# Shaping a nanobody against a TerB family protein

An aspartate flanked by leucines sits on a helix of the target, a tellurite resistance TerB family protein from Hyphomicrobiales, in a site that mixes acidic side chains with greasy ones. The binder was a nanobody of 122 residues. Every structure and every effect on binding described here was computed, not measured in an experiment.

Target sequence, possibly one domain of the full protein: MSALQDGLIWTMVLASAADRDLSPAEVDTMRDLVEHLPVFRGFKADRLPTVTEACATALVADGGLDKVTAFIRKTVPKRFGETAYALACDLIASEGQVRDTEIGVLDLLAELFDIDSLTCAALETAARARYAKP

Starting nanobody: QVQLQESGGGLVQAGGSLRLSCAVSGSISGILEMDWYRQAPGKQRELVASLILGSFTNYADSVKGRFTITRDNAKNTVYLQMNSLKPEDTAVYYCHAFQSLYRSGRKSENYWGQGTQVTVSS

The predicted pose of the binder on its target:
Amino acid sequence: MSALQDGLIWTMVLASAADRDLSPAEVDTMRDLVEHLPVFRGFKADRLPTVTEACATALVADGGLDKVTAFIRKTVPKRFGETAYALACDLIASEGQVRDTEIGVLDLLAELFDIDSLTCAALETAARARYAKP
Amino acid sequence: QVQLQESGGGLVQAGGSLRLSCAVSGSISGILEMDWYRQAPGKQRELVASLILGSFTNYADSVKGRFTITRDNAKNTVYLQMNSLKPEDTAVYYCHAFQSLYRSGRKSENYWGQGTQVTVSS
């Protein structure tokens, strides 16, 4: 059981929330990441709907963006900030087209974890390369 | 820099409707939240409606079911549709935007319009 894993899932929901509902590609990407990345070792994938719904519920409450950000800051240690940012990049890249709000989410995460601009660009480029479509 | 210009305010009888507009211009990339606030004479400014991440909405209890916040992305305009207006809805209504700019080397910013007066007569 890890608060870190929940915080990383909330990060991915934040990055993918542009239409309230996750697209099928975003759902598939999130499930793949949770099932295969070492940081999610031990996370039971059947918890994913419950954790993602908790994030969506928090977002629509008064001050929801601040509350979701505070949860991510509390649960994701700074040493996993680049992991959180990379996961957000993966969700954004899986859709193929970046929206204005997703750009803002990346800026918010970079500020939250004090990630320098070169690292941000590298993580963004890597995600675009991995999710490039023929 | 983001610039916000409200319009659509005016005088309306109780039970009537108005639609407020907030035209958004400038460097709009990175806007995470658009809100409507209002301030009645002698009262603190209060949140009326929020559009979060372009799709999540939240409303003050006093306006739920009567007010609707929407966005027209093609016109970069946010609307507040106000139905079943009451005298207690009388206030100056302000548009607000929150923008994150960290990767551009700038601090996150809050932007406010100048406000538009809504007056609901009994």

Numbering runs sequentially along each chain, without an antibody scheme. That aspartate is the target's D107, and in the starting model the nanobody's CDR3 lay across it. CDR1 reached the target's L65, V105 and L108, while CDR2 lay against its L59 and V60. Each trial mutated the nanobody, beginning from the best design so far.

Trial 1. L32->E in CDR1, together with N58->G in CDR2, was disfavored by the calculation. L32 had nestled among the target's L65, G104, V105 and L108, and N58 had hydrogen-bonded to its D62. The variant could not be placed reliably. Burying a carboxylate in a greasy patch is usually costly, but the loss of the asparagine may also have mattered.

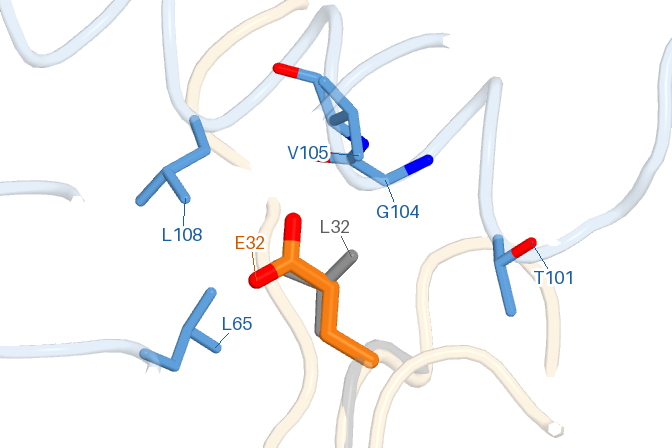
L32->E laid onto the earlier pose near target L65, V105 and L108, with the old side chain gray, the new one orange and target residues blue. Dashes in these pictures mark polar contacts in a single prediction; the discussion ignores those that don't recur across predictions.

Trial 2. The calculation favored S100->V in CDR3, and it was carried forward. Serine had rested on the target's D107 and hydrogen-bonded to the backbone of its L108. Valine gave up that bond and packed against both residues, probably a better match for the leucine's nonpolar surface. The binder's Y102 also gained a backbone hydrogen bond to D107, and its I52 met target L59.

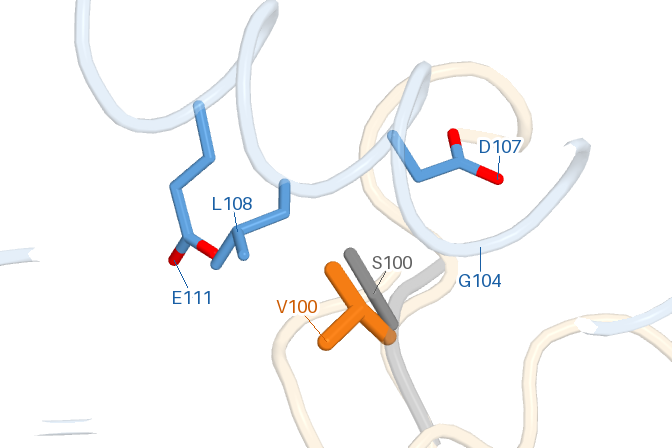
S100->V with target G104, D107, L108 and E111.

Trial 3. I28->T in CDR1 left the calculation essentially unmoved and was not kept. Isoleucine had only grazed the target's D100, and threonine made no lasting contact, so there was apparently little to lose.

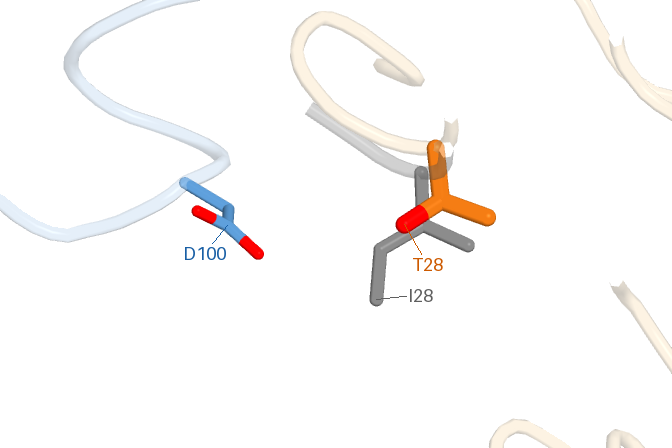
I28->T beside target D100.

Trial 4. I31->D, also in CDR1, was strongly disfavored. Isoleucine had merely brushed the target's T101, yet the variant had no dependable pose. So light a contact does not explain the loss, though an aspartate might be repelled by the target's nearby D100 and E102.

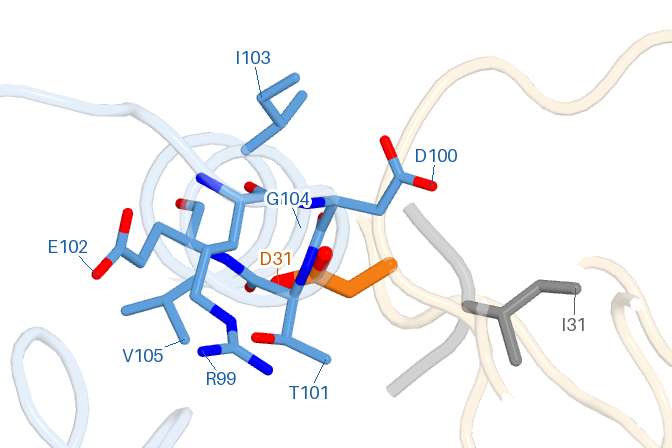
I31->D laid onto the earlier pose near target D100, T101 and E102.

Trial 5. The calculation came down heavily against I52->W in CDR2. Isoleucine had leaned on the target's L59, and with tryptophan no convincing complex emerged. Both side chains are hydrophobic, so the likelier problem was fitting a broad, rigid ring into the space.

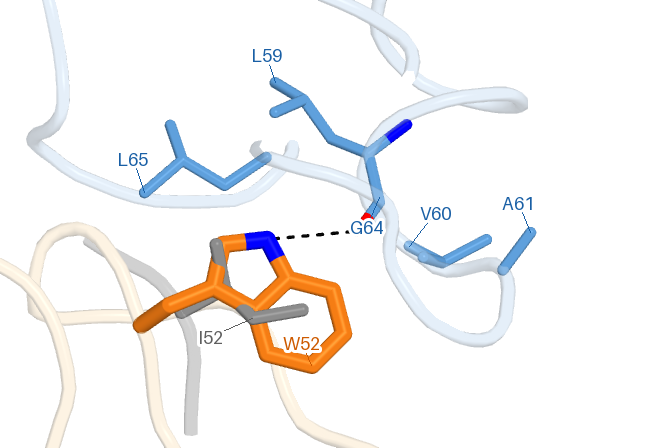
I52->W with target L59, V60 and L65.

Trial 6. R103->G in CDR3 was disfavored by a wide margin. The arginine had formed salt bridges with the target's D107 and E124, hydrogen-bonded to its Y85 and the backbone of its I103, and lain against its L106 and C120. Glycine has no side chain to do any of this and may also loosen the loop. The variant's position on the target was uncertain.

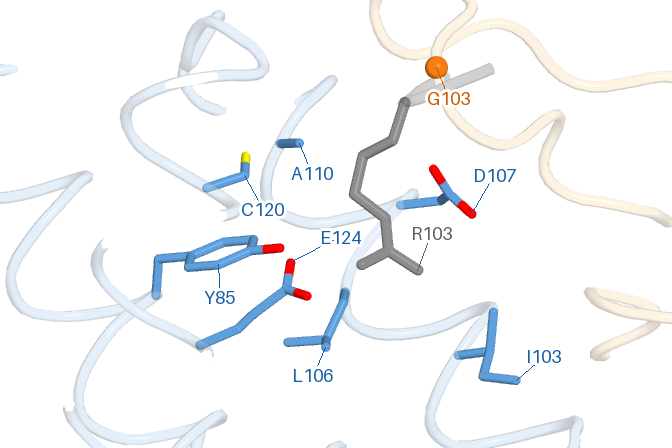
R103->G laid onto the earlier pose near target Y85, D107 and E124.

Trial 7. G30->D in CDR1 was sharply disfavored by the calculation. Glycine had sat lightly against the target's D100 and G104, whereas the aspartate variant found no trustworthy pose. A side chain here may crowd the helix, and this one also brought negative charge toward the target's D100 and D107.

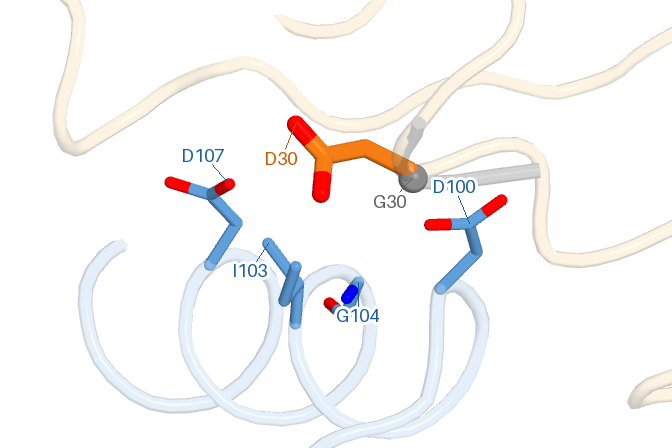
G30->D with target D100, G104 and D107.

Trial 8. Pairing S29->T in CDR1 with F56->Y in CDR2 was favored, giving a new best design so far. Threonine's extra methyl group plausibly helped turn a glancing contact with the target's I103 into proper packing. Tyrosine kept phenylalanine's contacts with the target's A56, L59 and V60, though not with its R20, and the binder's L53 picked up target L14. Neither mutation can be credited alone.

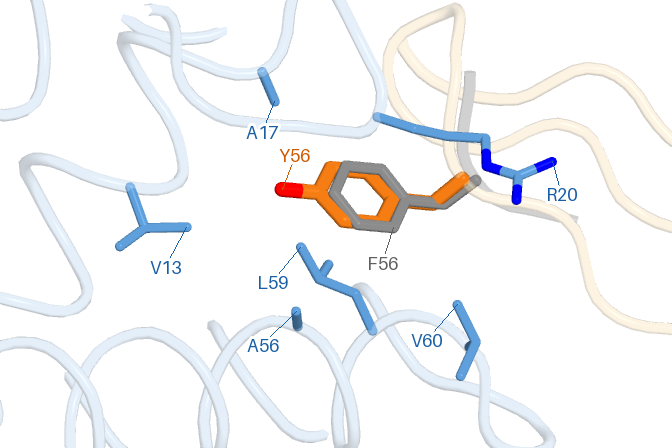
F56->Y with target R20, A56, L59 and V60.

Trial 9. The calculation was indifferent to Y56->L, so tyrosine stayed. Leucine still covered the target's L59 and V60 and exchanged its A56 for D19, which the binder's S55 stopped contacting. This suggests that nonpolar bulk mattered more here than an aromatic ring.

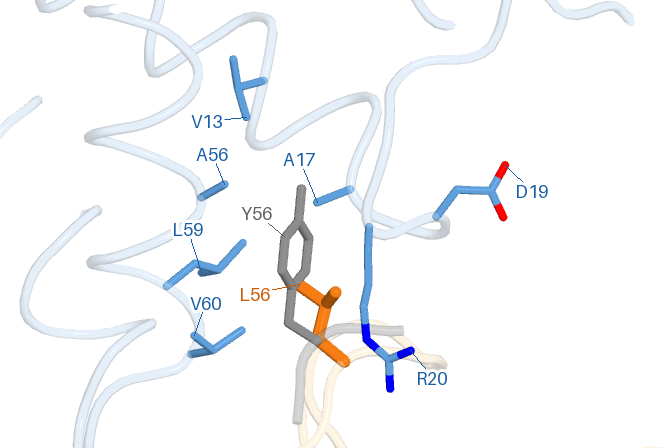
Y56->L with target D19, A56, L59 and V60.

Trial 10. E33->Y in CDR1 plus Y102->N in CDR3 was strongly disfavored, and no reliable complex was modelled. E33 had only skimmed the target's L65, but Y102 had stretched along its D107, A110 and E111 to hydrogen-bond with D114. Asparagine is probably too short to span that stretch, although the new ring at binder position 33 could also have interfered.

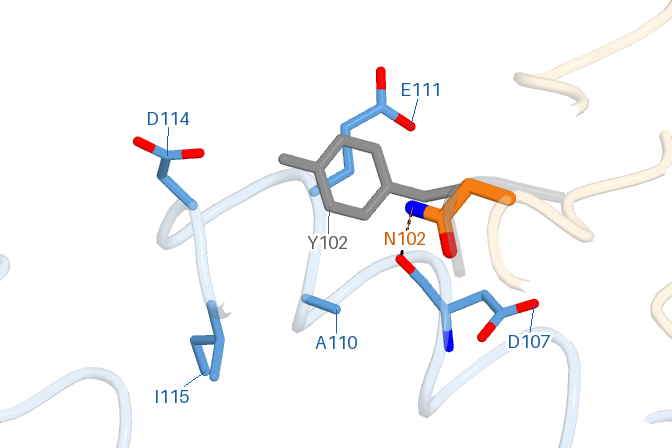
Y102->N with target D107, A110, E111 and D114.

Trial 11. G30->N in CDR1 was disfavored by the calculation. Asparagine made more contact than glycine had, packing on the target's I103 and G104 and hydrogen-bonding to its D107 and, through the binder's backbone, its D100. In exchange, the binder's T29 lost target I103, its L32 lost target V105, and its Y102 no longer packed against D107. As with aspartate, a side chain here seems to have cost more than it offered.

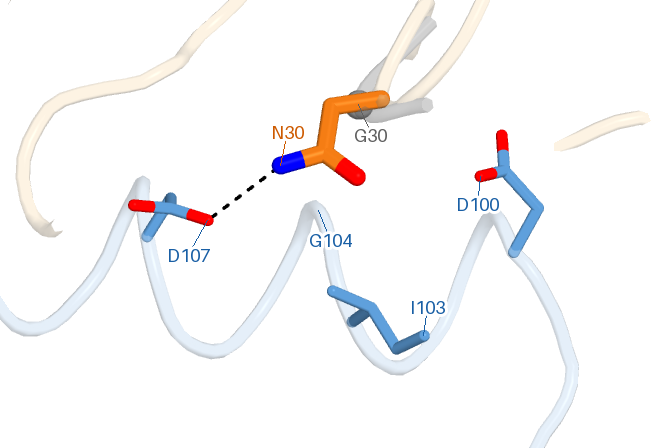
G30->N with target D100, I103, G104 and D107.

Trial 12. The CDR1 pair T29->V and I31->R was heavily disfavored and left the pose unresolved. T29 had rested on the target's I103, and I31 had been at the fringe of its T101. The pair cannot be separated, but both charged replacements for I31 had now appeared in poor variants, hinting that isoleucine might support the loop's shape.

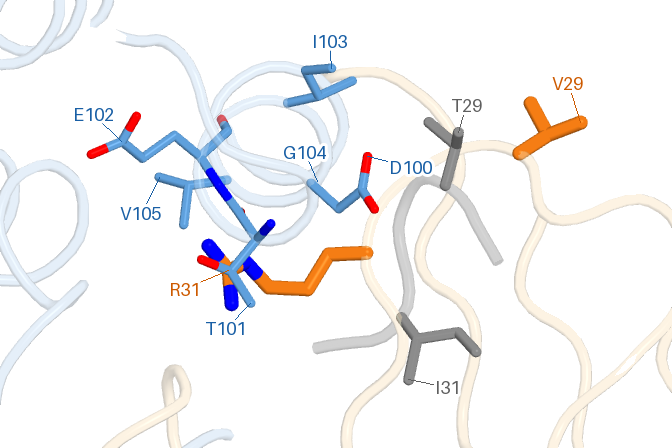
I31->R and T29->V laid onto the earlier pose near target D100, T101 and I103.

Trial 13. The calculation strongly favored Y102->R in CDR3, and this became the best design so far. Arginine preserved tyrosine's packing along the target's D107, A110 and E111 and its backbone bond to D107. It also replaced the hydrogen bond to target D114 with a salt bridge and bonded to the backbone of target I115. A long side chain with a positive tip seems well suited to this acidic stretch, even though the binder's R103 shed some contacts, including those with target Y85 and L106.

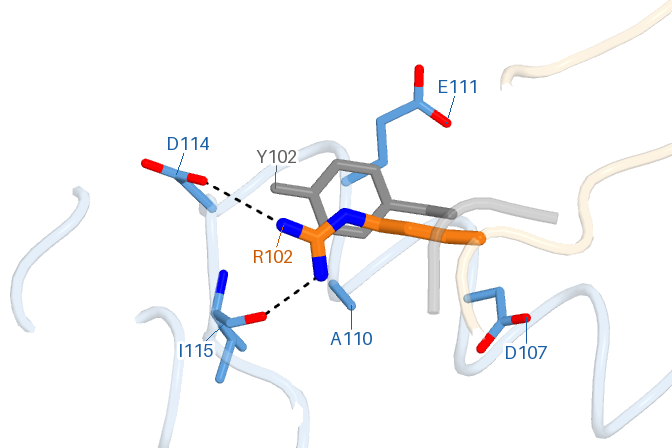
Y102->R with target D107, E111, D114 and I115.

Trial 14. R103->N in CDR3 was disfavored by a large margin. Arginine's salt bridges to the target's D107 and E124 vanished, and the shorter, neutral asparagine held no stable contact. The binder's R102 also lost the target's E111 and D114, which suggests that R103 helped hold its neighbor in place.

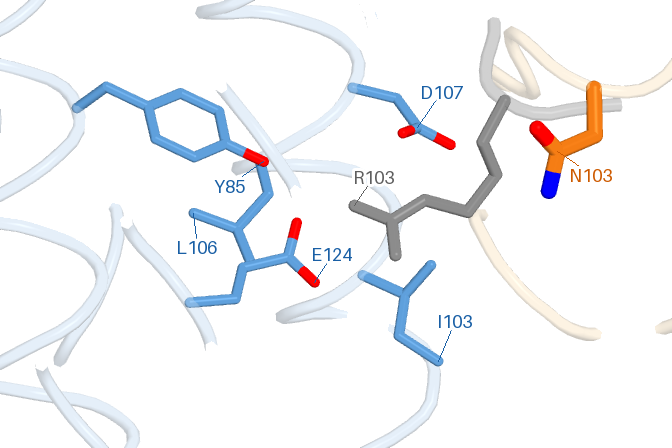
R103->N with target I103, D107 and E124.

Trial 15. Combining L53->Y and Y56->Q in CDR2 was strongly disfavored, with no credible pose. L53 had been tucked against the target's L14, L59 and T101. Y56 had covered the target's A56, L59 and V60, and in the best design so far it also packed on R20 and hydrogen-bonded to that residue's backbone. Crowding by the new tyrosine, poorer packing by glutamine, or both could be responsible.

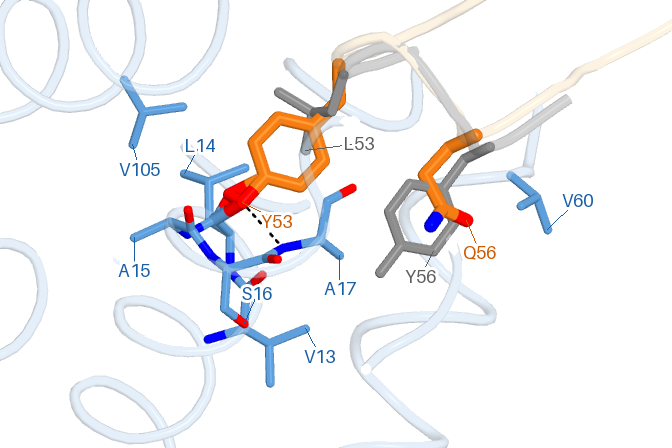
L53->Y and Y56->Q with target V13, L14, A17 and V60.

Trial 16. The calculation disfavored Y56->F with V100->S, which restored the starting residues at both positions. The nanobody shifted, and phenylalanine lay on the target's A18, L59 and L65, without tyrosine's bond to R20. Serine traded valine's contact with target L108 for a hydrogen bond to target E111, while the binder's I28 and T29 lost their hold on the target's D100 and I103. This fits the earlier preference for valine without isolating it.

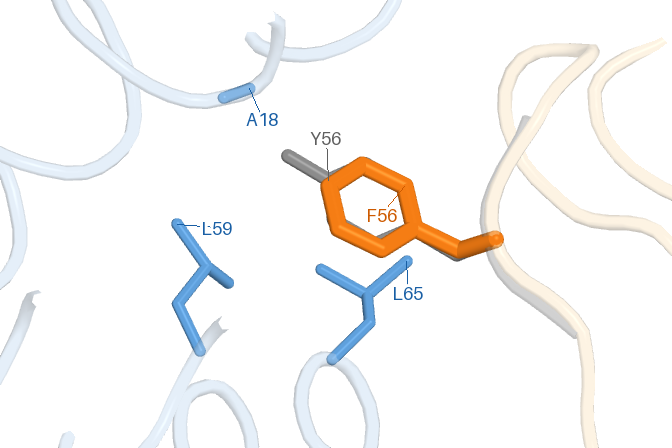
Y56->F with target A18, L59 and L65, the old binder laid onto the new pose.

Trial 17. Y56->F with L101->N in CDR3 was steeply disfavored. Phenylalanine retained tyrosine's packing but lost the hydrogen bond to the target's R20. The binder's L101 had only grazed the target's I103 and D107, and asparagine grazed D107 alone. However, the binder's R102 lost target E111 and its salt bridge to D114, so L101 may have helped shape CDR3, though it was never changed by itself.

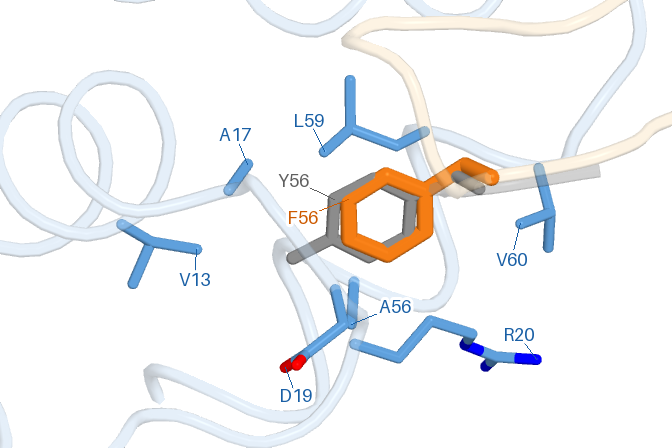
Y56->F with target A17, R20, A56, L59 and V60.

Trial 18. E33->V in CDR1 was neither favored nor disfavored by the calculation, and it was not kept. Glutamate and valine both just reached the target's L65, so the charge here apparently contributed little.

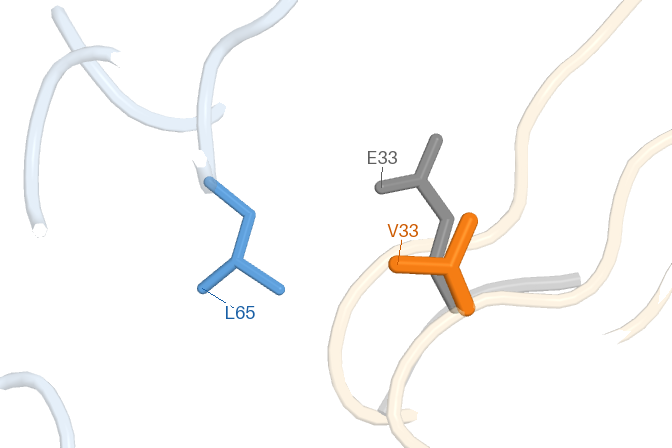
E33->V beside target L65.

The overall best design came from trial 13 and carried S29->T, F56->Y, S100->V and Y102->R. The calculation strongly favored it over the start and modelled its interface with confidence.

Final nanobody: QVQLQESGGGLVQAGGSLRLSCAVSGSITGILEMDWYRQAPGKQRELVASLILGSYTNYADSVKGRFTITRDNAKNTVYLQMNSLKPEDTAVYYCHAFQVLRRSGRKSENYWGQGTQVTVSS

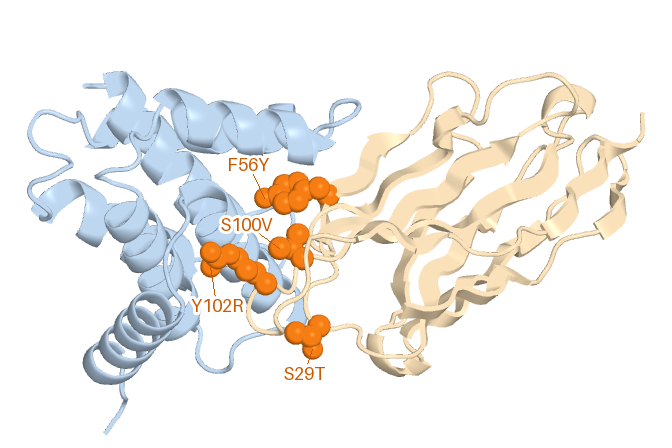
The final complex, with the target pale blue, the binder pale orange and the side chains that differ from the start as orange spheres.

Against this target, the predictions favor long, positive side chains facing the acidic patch: arginine at binder position 102 for the target's D114, and at 103 for its D107 and E124. Beside them, they favor valine over serine at binder position 100, against target L108.

The rest of the modelled interface is largely nonpolar. The binder's L32 sits among the target's L65, V105 and L108, while its I52, L53 and a tyrosine or leucine at 56 gather around target L59. The best design also places threonine at binder position 29 against target I103, and asparagine at 58 beside target D62.

The predictions argue against giving the binder's G30 a side chain, putting aspartate at 31 or tryptophan at 52, or shortening R103. Less certainly, because these came in pairs, they discourage glutamate at binder position 32, glutamine at 56 and asparagine at 101 or 102. Binder positions 28 and 33 each tolerated a smaller side chain, but other lightly contacting positions were sensitive, so a faint contact is not enough to mark a residue as safe to change.